Engineer: The target is a DUF1292 domain-containing protein from Veillonella.

Target sequence: MATDAILDFYDALDFEIIDFDGYDTLFVELLDDGTYATVSDDDGHMPDTLDTPIVFNVYDDTDSFQWSVSLNDSHQLQALLEEHTSTEDFLNALQMIRTENIENYQ

Starting minibinder: SYEGLSKGEKEEVRKILKKNAKIANFILWNLNRGMEKIKKMLQEVNVLIKQYGSEKLKEIRDLLKETYDGVKEAHEEMAKVRDMLVEEIKKL

Structure prediction before any mutation:
Amino acid sequence: MATDAILDFYDALDFEIIDFDGYDTLFVELLDDGTYATVSDDDGHMPDTLDTPIVFNVYDDTDSFQWSVSLNDSHQLQALLEEHTSTEDFLNALQMIRTENIENYQ
Amino acid sequence: SYEGLSKGEKEEVRKILKKNAKIANFILWNLNRGMEKIKKMLQEVNVLIKQYGSEKLKEIRDLLKETYDGVKEAHEEMAKVRDMLVEEIKKL
């Protein structure tokens, strides 16, 4: 069960709560082509607090999972949204973080 | 391929294919998470190797790299499966 703090925080970021396969899920439309995202914790559930690590999950218009990226917490997501004036710049910033998390290893 | 099926039969096939596409999406989500976690492990092990020079830690790093490559390959193949399921659904 999401707390009021979670709901208020994500509502301010234009997320809405939807039923996603029987679970309440944080949802936002991203692009005009039907691309959307959900936010979850590491276990795929609604985050319990704003300080818990989250996962930003991107889907296309056929509901096919495209990619995901781990963020330190909800505050990092908020900062990224505030830092970038367009959805495309925001998604590019997330893709750069994802590349550091997955593709670039030493 | 689906010609000759009744409306009800097509809907039953569509239901099964959608269920499997959702399962494939869940598997892909977990494989993506796995790649991130193995990358984190590699970063931490590399720090320890740099600090202590252990040959055993280098063996662990090499196995993690192999495991990462396997997970990435599985992700690529499962994405093909998911895309094929989506295409079959469109035919119904």

Analyst: Every structure and outcome here is predicted, and none rests on measurement.

Engineer: L28, on the binder's first helix, only grazes the target's F65. Does L28Y weaken binding?

Analyst: Yes, predicted binding is far weaker, so the starting design remains the incumbent. The variant cannot be placed reliably on the target, which leaves no new contacts to interpret. A rigid tyrosine ring may be too bulky for this spot.

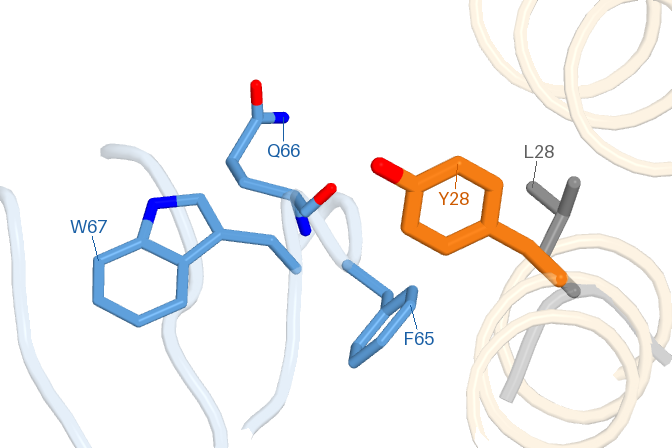
L28Y overlaid on the earlier design's pose, with the old side chain gray, the new one orange, and target residues F65, Q66 and W67 blue. Throughout, dashed lines are the polar contacts of just the one model drawn; the description keeps to bonds found in a majority of the models.

Engineer: On the same helix, E36 hydrogen-bonds to the target's S70 and rests against its N101 and I102. How does E36Q stack up against the incumbent?

Analyst: Far behind in predicted binding, and it is dropped. No trustworthy bound arrangement emerges. Glutamine has nearly the shape of glutamate, so the negative charge, or the way a carboxylate accepts hydrogen bonds, may matter here.

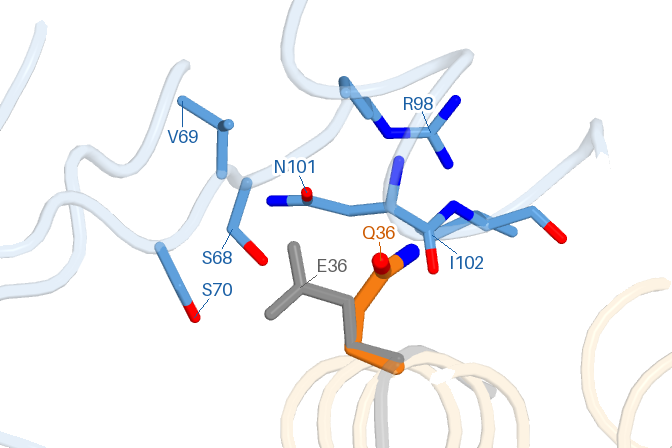
E36Q overlaid on the earlier design's pose, near target residues S70, R98, N101 and I102.

Engineer: H75, on the binder's second helix, makes no lasting contact with the target. If we swap in H75F, does the binder hold on any differently?

Analyst: Yes, it is predicted to hold on better, and this variant becomes the incumbent. F75 packs against the target's F65. A larger, nonpolar ring probably covers that aromatic loop residue better than histidine can.

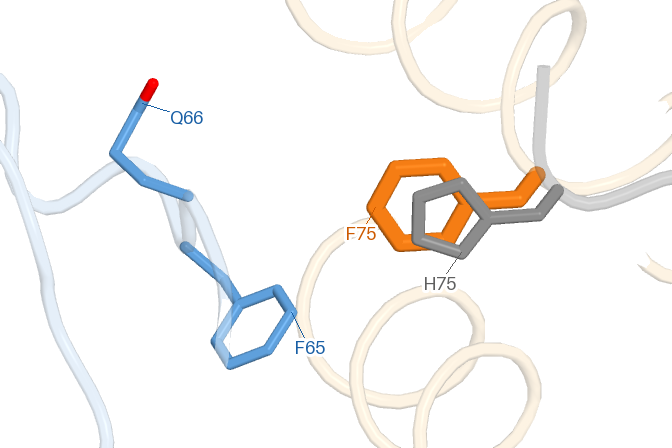
H75F beside target residues F65 and Q66.

Engineer: The binder's N32, on the first helix, lies against the target's F65 and hydrogen-bonds to its R98 and to the backbone and side chain of its S68. Does N32D weaken binding?

Analyst: No, it strengthens predicted binding and is carried forward. D32 keeps the contacts with F65 and S68 and now forms a salt bridge with R98. Nearby, binder R33 trades its salt bridge with target D42 for a hydrogen bond to S68 and sits close to the positive R98, while binder L28 eases away from F65. The likely benefit is a complementary charge added with almost no change in shape.

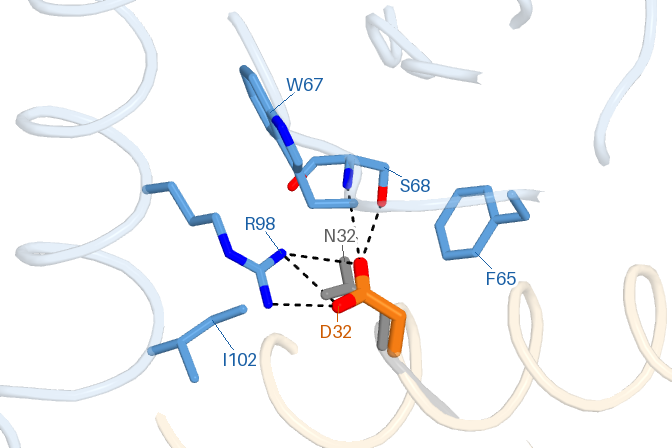
N32D among target residues F65, W67, S68 and R98.

Engineer: Farther along that helix, Q43 just brushes the target's E100. Where does Q43R stand against the incumbent?

Analyst: Roughly level in predicted binding, so Q43 stays. The arginine hydrogen-bonds to the backbone of target N101, but that may only repay the cost of pinning down a long, well-hydrated side chain.

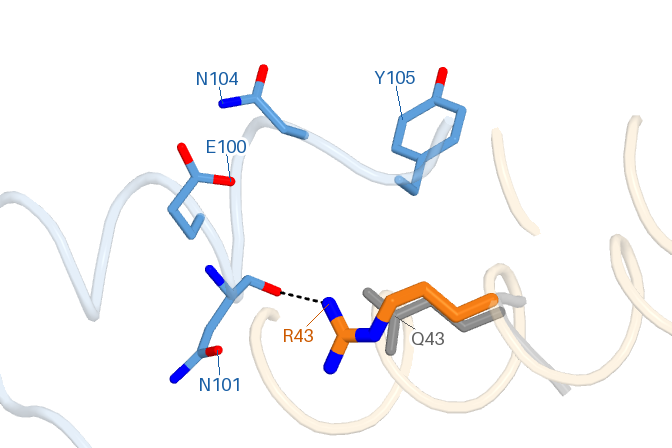
Q43R near target residues E100, N101, N104 and Y105.

Engineer: In the incumbent, K39 on the first helix leans on the target's E100 and I102. Does K39A change the binder's hold?

Analyst: Yes, the modelled hold improves, and the mutation is kept. A39 still touches I102, and binder Q43 now meets target N104. A small side chain may let this end of the target settle against the helix, and alanine also favors helical structure.

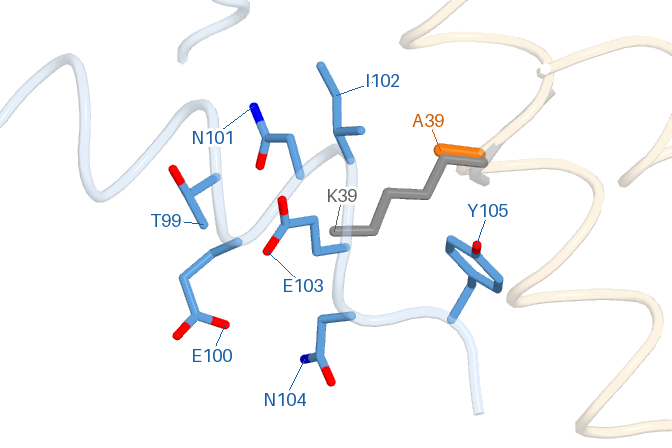
K39A with target residues E100, I102, N104 and Y105.

Engineer: With F75, D32 and A39 in place, binder L28 makes only glancing contact with target F65. Does L28Y weaken binding in this setting?

Analyst: Yes, the predicted loss is large, and leucine stays. Y28 does pack against F65, but binder F75 loses its contact there, and binder D32 loses its hydrogen bond to the backbone of target S68. Tyrosine seems to crowd this patch. Since it also fares badly without F75, competition with that ring cannot be the whole explanation.

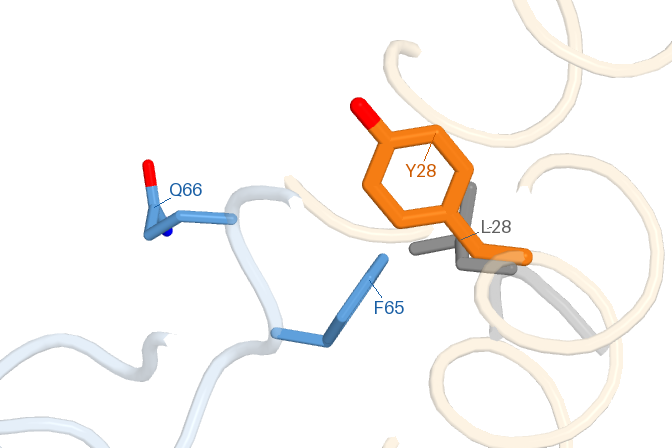
L28Y beside target residues F65 and Q66.

Engineer: N46, late in the binder's first helix, hydrogen-bonds to the backbone of target Y105. How does N46L compare with the incumbent?

Analyst: About even in computed binding, so it is not adopted. Leucine lies against Y105 instead, apparently exchanging a polar contact for a nonpolar one of similar worth.

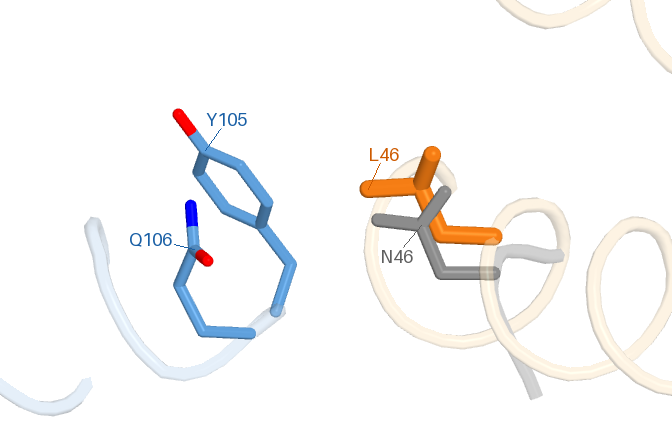
N46L next to target residues Y105 and Q106.

Engineer: The first helix's N25 meets a target loop, hydrogen-bonding to the backbone of D63 and F65 and nestling against S64 and F65. With N25K, does the binder hold on any differently?

Analyst: Yes, it is predicted to lose much of its hold, and the incumbent stands. Lysine reaches the target's D21 for a salt bridge and touches its Y59, abandoning the original contacts. That suggests a short amide matched to the loop backbone is worth more than the new charge pair.

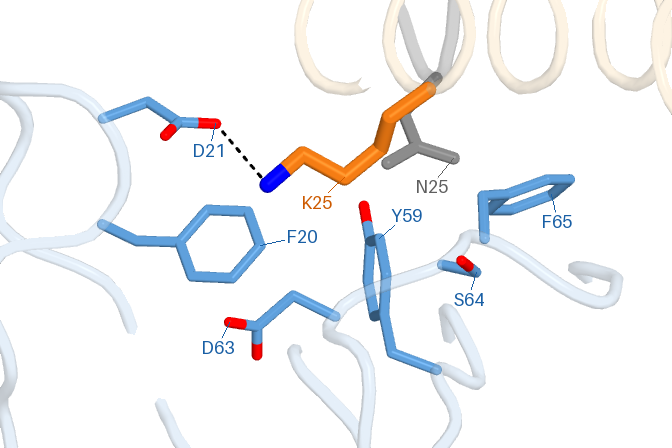
N25K among target residues D21, Y59, D63, S64 and F65.

Engineer: One helical turn along, binder W29 sits against the target's G44 and F65 and hydrogen-bonds to its N57. Does W29M weaken binding?

Analyst: Yes, severely in the prediction, so tryptophan stays. Methionine retains F65 but loses G44 and N57. Other contacts shift too: binder R33 moves from target S68 back to D42, and binder E36 stops packing against target N101. The indole probably matters because it combines a broad surface with a hydrogen-bond donor, and methionine offers neither.

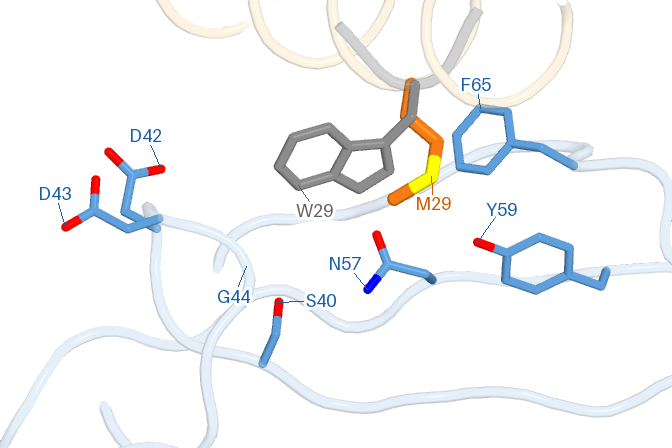
W29M with target residues D42, G44, N57 and F65.

Engineer: L42, on the binder's first helix, touches the target's Y105. How does L42I stack up?

Analyst: Level with the incumbent, more or less, in predicted binding, so L42 remains. Isoleucine keeps the Y105 contact, and binder A39 also reaches that tyrosine. The position appears tolerant of a change in branching.

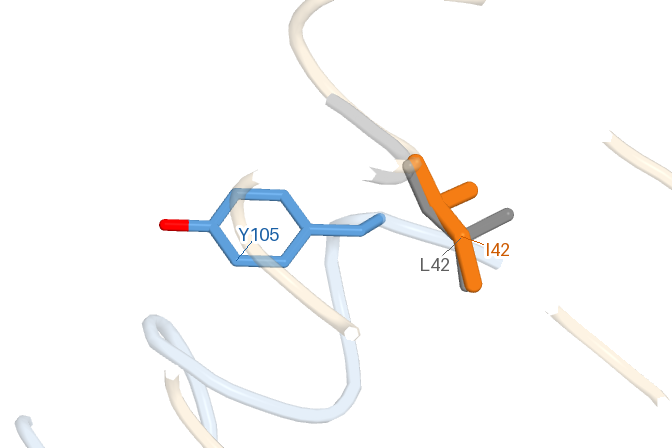
L42I beside target residue Y105.

Engineer: Binder R33, also on the first helix, lies against the target's V55 and hydrogen-bonds to its S68 and S70, though close to its like-charged R98. Does swapping in R33K alter the hold?

Analyst: Yes, the expected hold is much poorer, and arginine is retained. Lysine hydrogen-bonds to the backbone of target D42 and gives up those strand contacts, while binder E36 no longer packs against S70. Positive charge alone seems insufficient, probably because arginine's flat, branched end can span the serines.

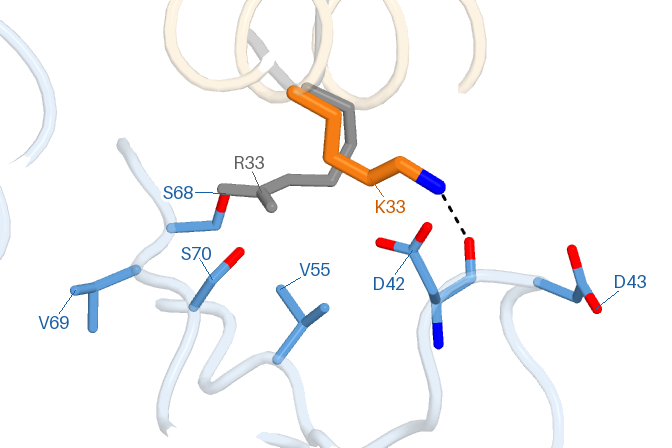
R33K near target residues D42, V55, S68 and S70.

Engineer: In the incumbent, E36 packs against the target's S70 and N101 and hydrogen-bonds to both, including the S70 backbone. Does E36A weaken binding?

Analyst: Yes, predicted binding falls, so E36 stays. Alanine has no persistent target contact, and binder A39 loses touch with target I102. Together with E36Q, this suggests that the carboxylate itself helps link the target's strand and helix. The contacts do not explain why glutamine, in an earlier background, costs more.

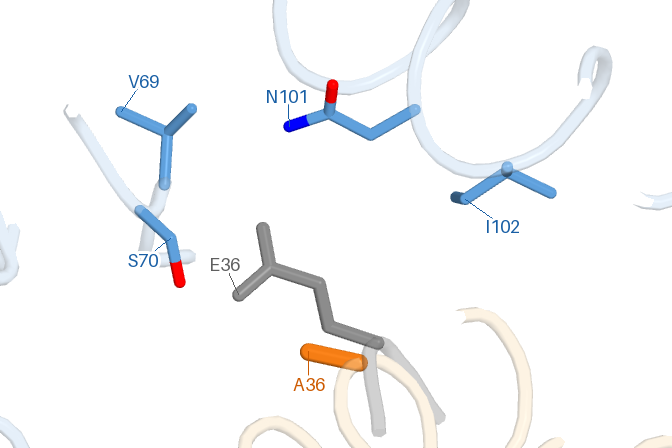
E36A with target residues V69, S70, N101 and I102.

Engineer: Binder N25 still hydrogen-bonds to the target backbone at D63 and F65 and rests on S64 and F65. How does N25D fare against the incumbent?

Analyst: It trails far behind in modelled binding and is set aside. Aspartate keeps the packing and the bond to F65 but loses the bond to D63, and some contacts shift at the target's tail. Unlike asparagine, its side chain cannot donate a hydrogen bond to a backbone carbonyl, and it may be repelled by the acidic D63. Both mutations at this position point to a need for the neutral amide.

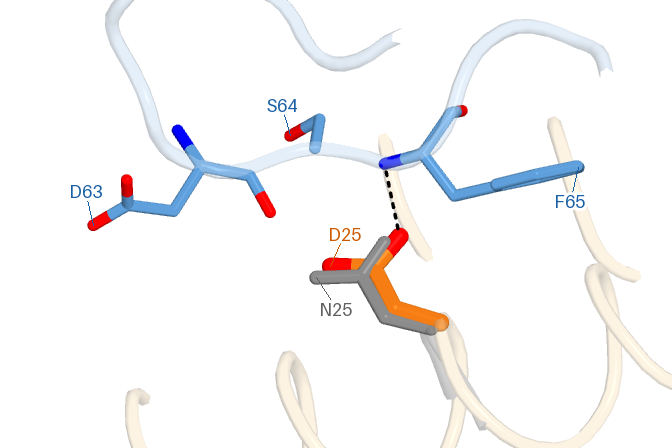
N25D beside target residues D63, S64 and F65.

Engineer: L42V shortens the binder leucine that rests on target Y105. Does the binder hold on any differently?

Analyst: Not really; the predicted hold is about the same, and the incumbent is unchanged. Valine still reaches Y105, as binder A39 now does. All three aliphatic side chains seem adequate here.

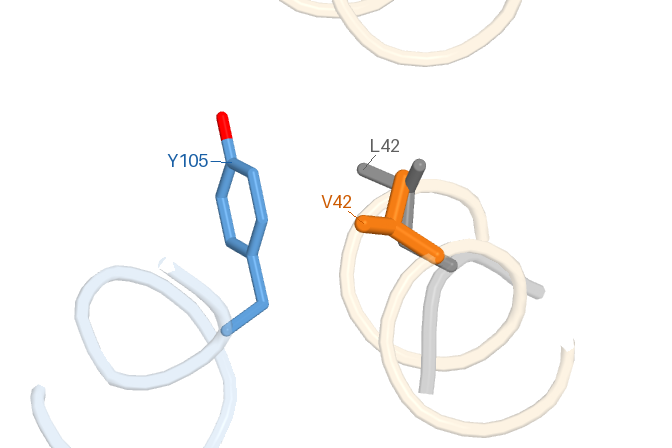
L42V next to target residue Y105.

Engineer: Y68, on the binder's second helix, packs against the target's I102. Does Y68L weaken binding?

Analyst: No, binding is predicted to strengthen, and this variant becomes the incumbent. L68 packs against target Y105, binder M35 and E36 take up contact with I102, and binder K72 forms a salt bridge with target E103. Removing the bulky ring plausibly lets the end of the target fit more snugly against both helices.

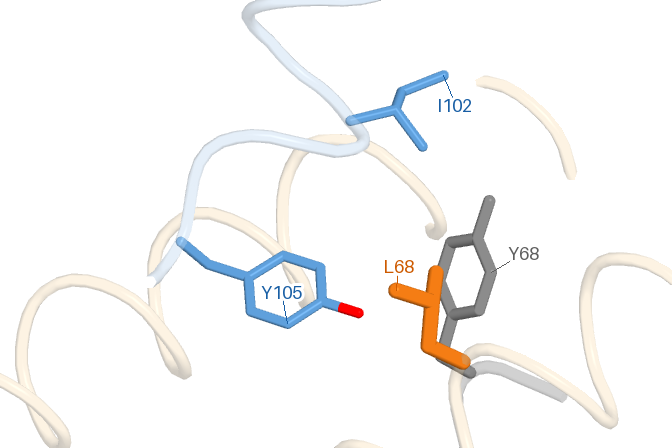
Y68L with target residues I102 and Y105.

Engineer: Which variant ranks best overall?

Analyst: The one combining N32D, K39A, Y68L and H75F. Its predicted binding is far better than the starting design's, and its interface is modelled with confidence.

Its sequence is: SYEGLSKGEKEEVRKILKKNAKIANFILWNLDRGMEKIAKMLQEVNVLIKQYGSEKLKEIRDLLKETLDGVKEAFEEMAKVRDMLVEEIKKL

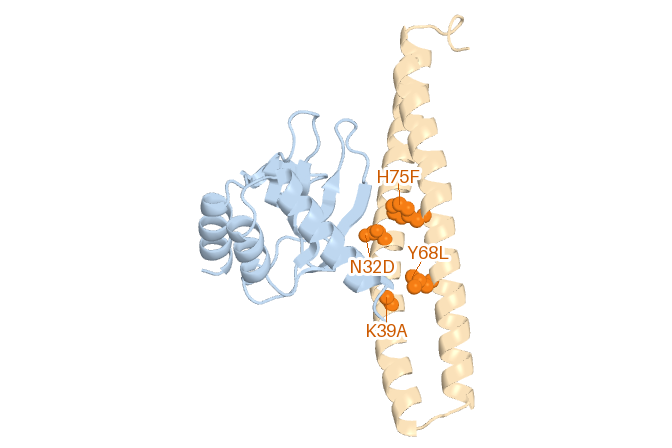
The whole final complex, with the target pale blue, the binder pale orange, and side chains that differ from the start as orange spheres.

Engineer: What does this target want from a binder?

Analyst: The predictions favor precise chemistry along the binder's first helix. That means a neutral amide at 25 for the target's D63 to F65 backbone, tryptophan at 29 for its G44, N57 and F65, aspartate at 32 for its S68 and R98, arginine at 33 for its strand serines, and glutamate at 36 for its S70 and N101.

Around that core, they favor nonpolar side chains sized to the space: phenylalanine at binder position 75 against target F65, alanine at 39 against I102, and leucine at 68 against Y105. Binder positions 42, 43 and 46 tolerate the mutations considered here.

They disfavor tyrosine at binder position 28, lysine or aspartate at 25, methionine at 29, lysine at 33, and glutamine or alanine at 36. Similar-looking side chains are no safe substitute: asparagine to aspartate improves predicted binding opposite the target's R98, yet sharply reduces it beside the target's D63.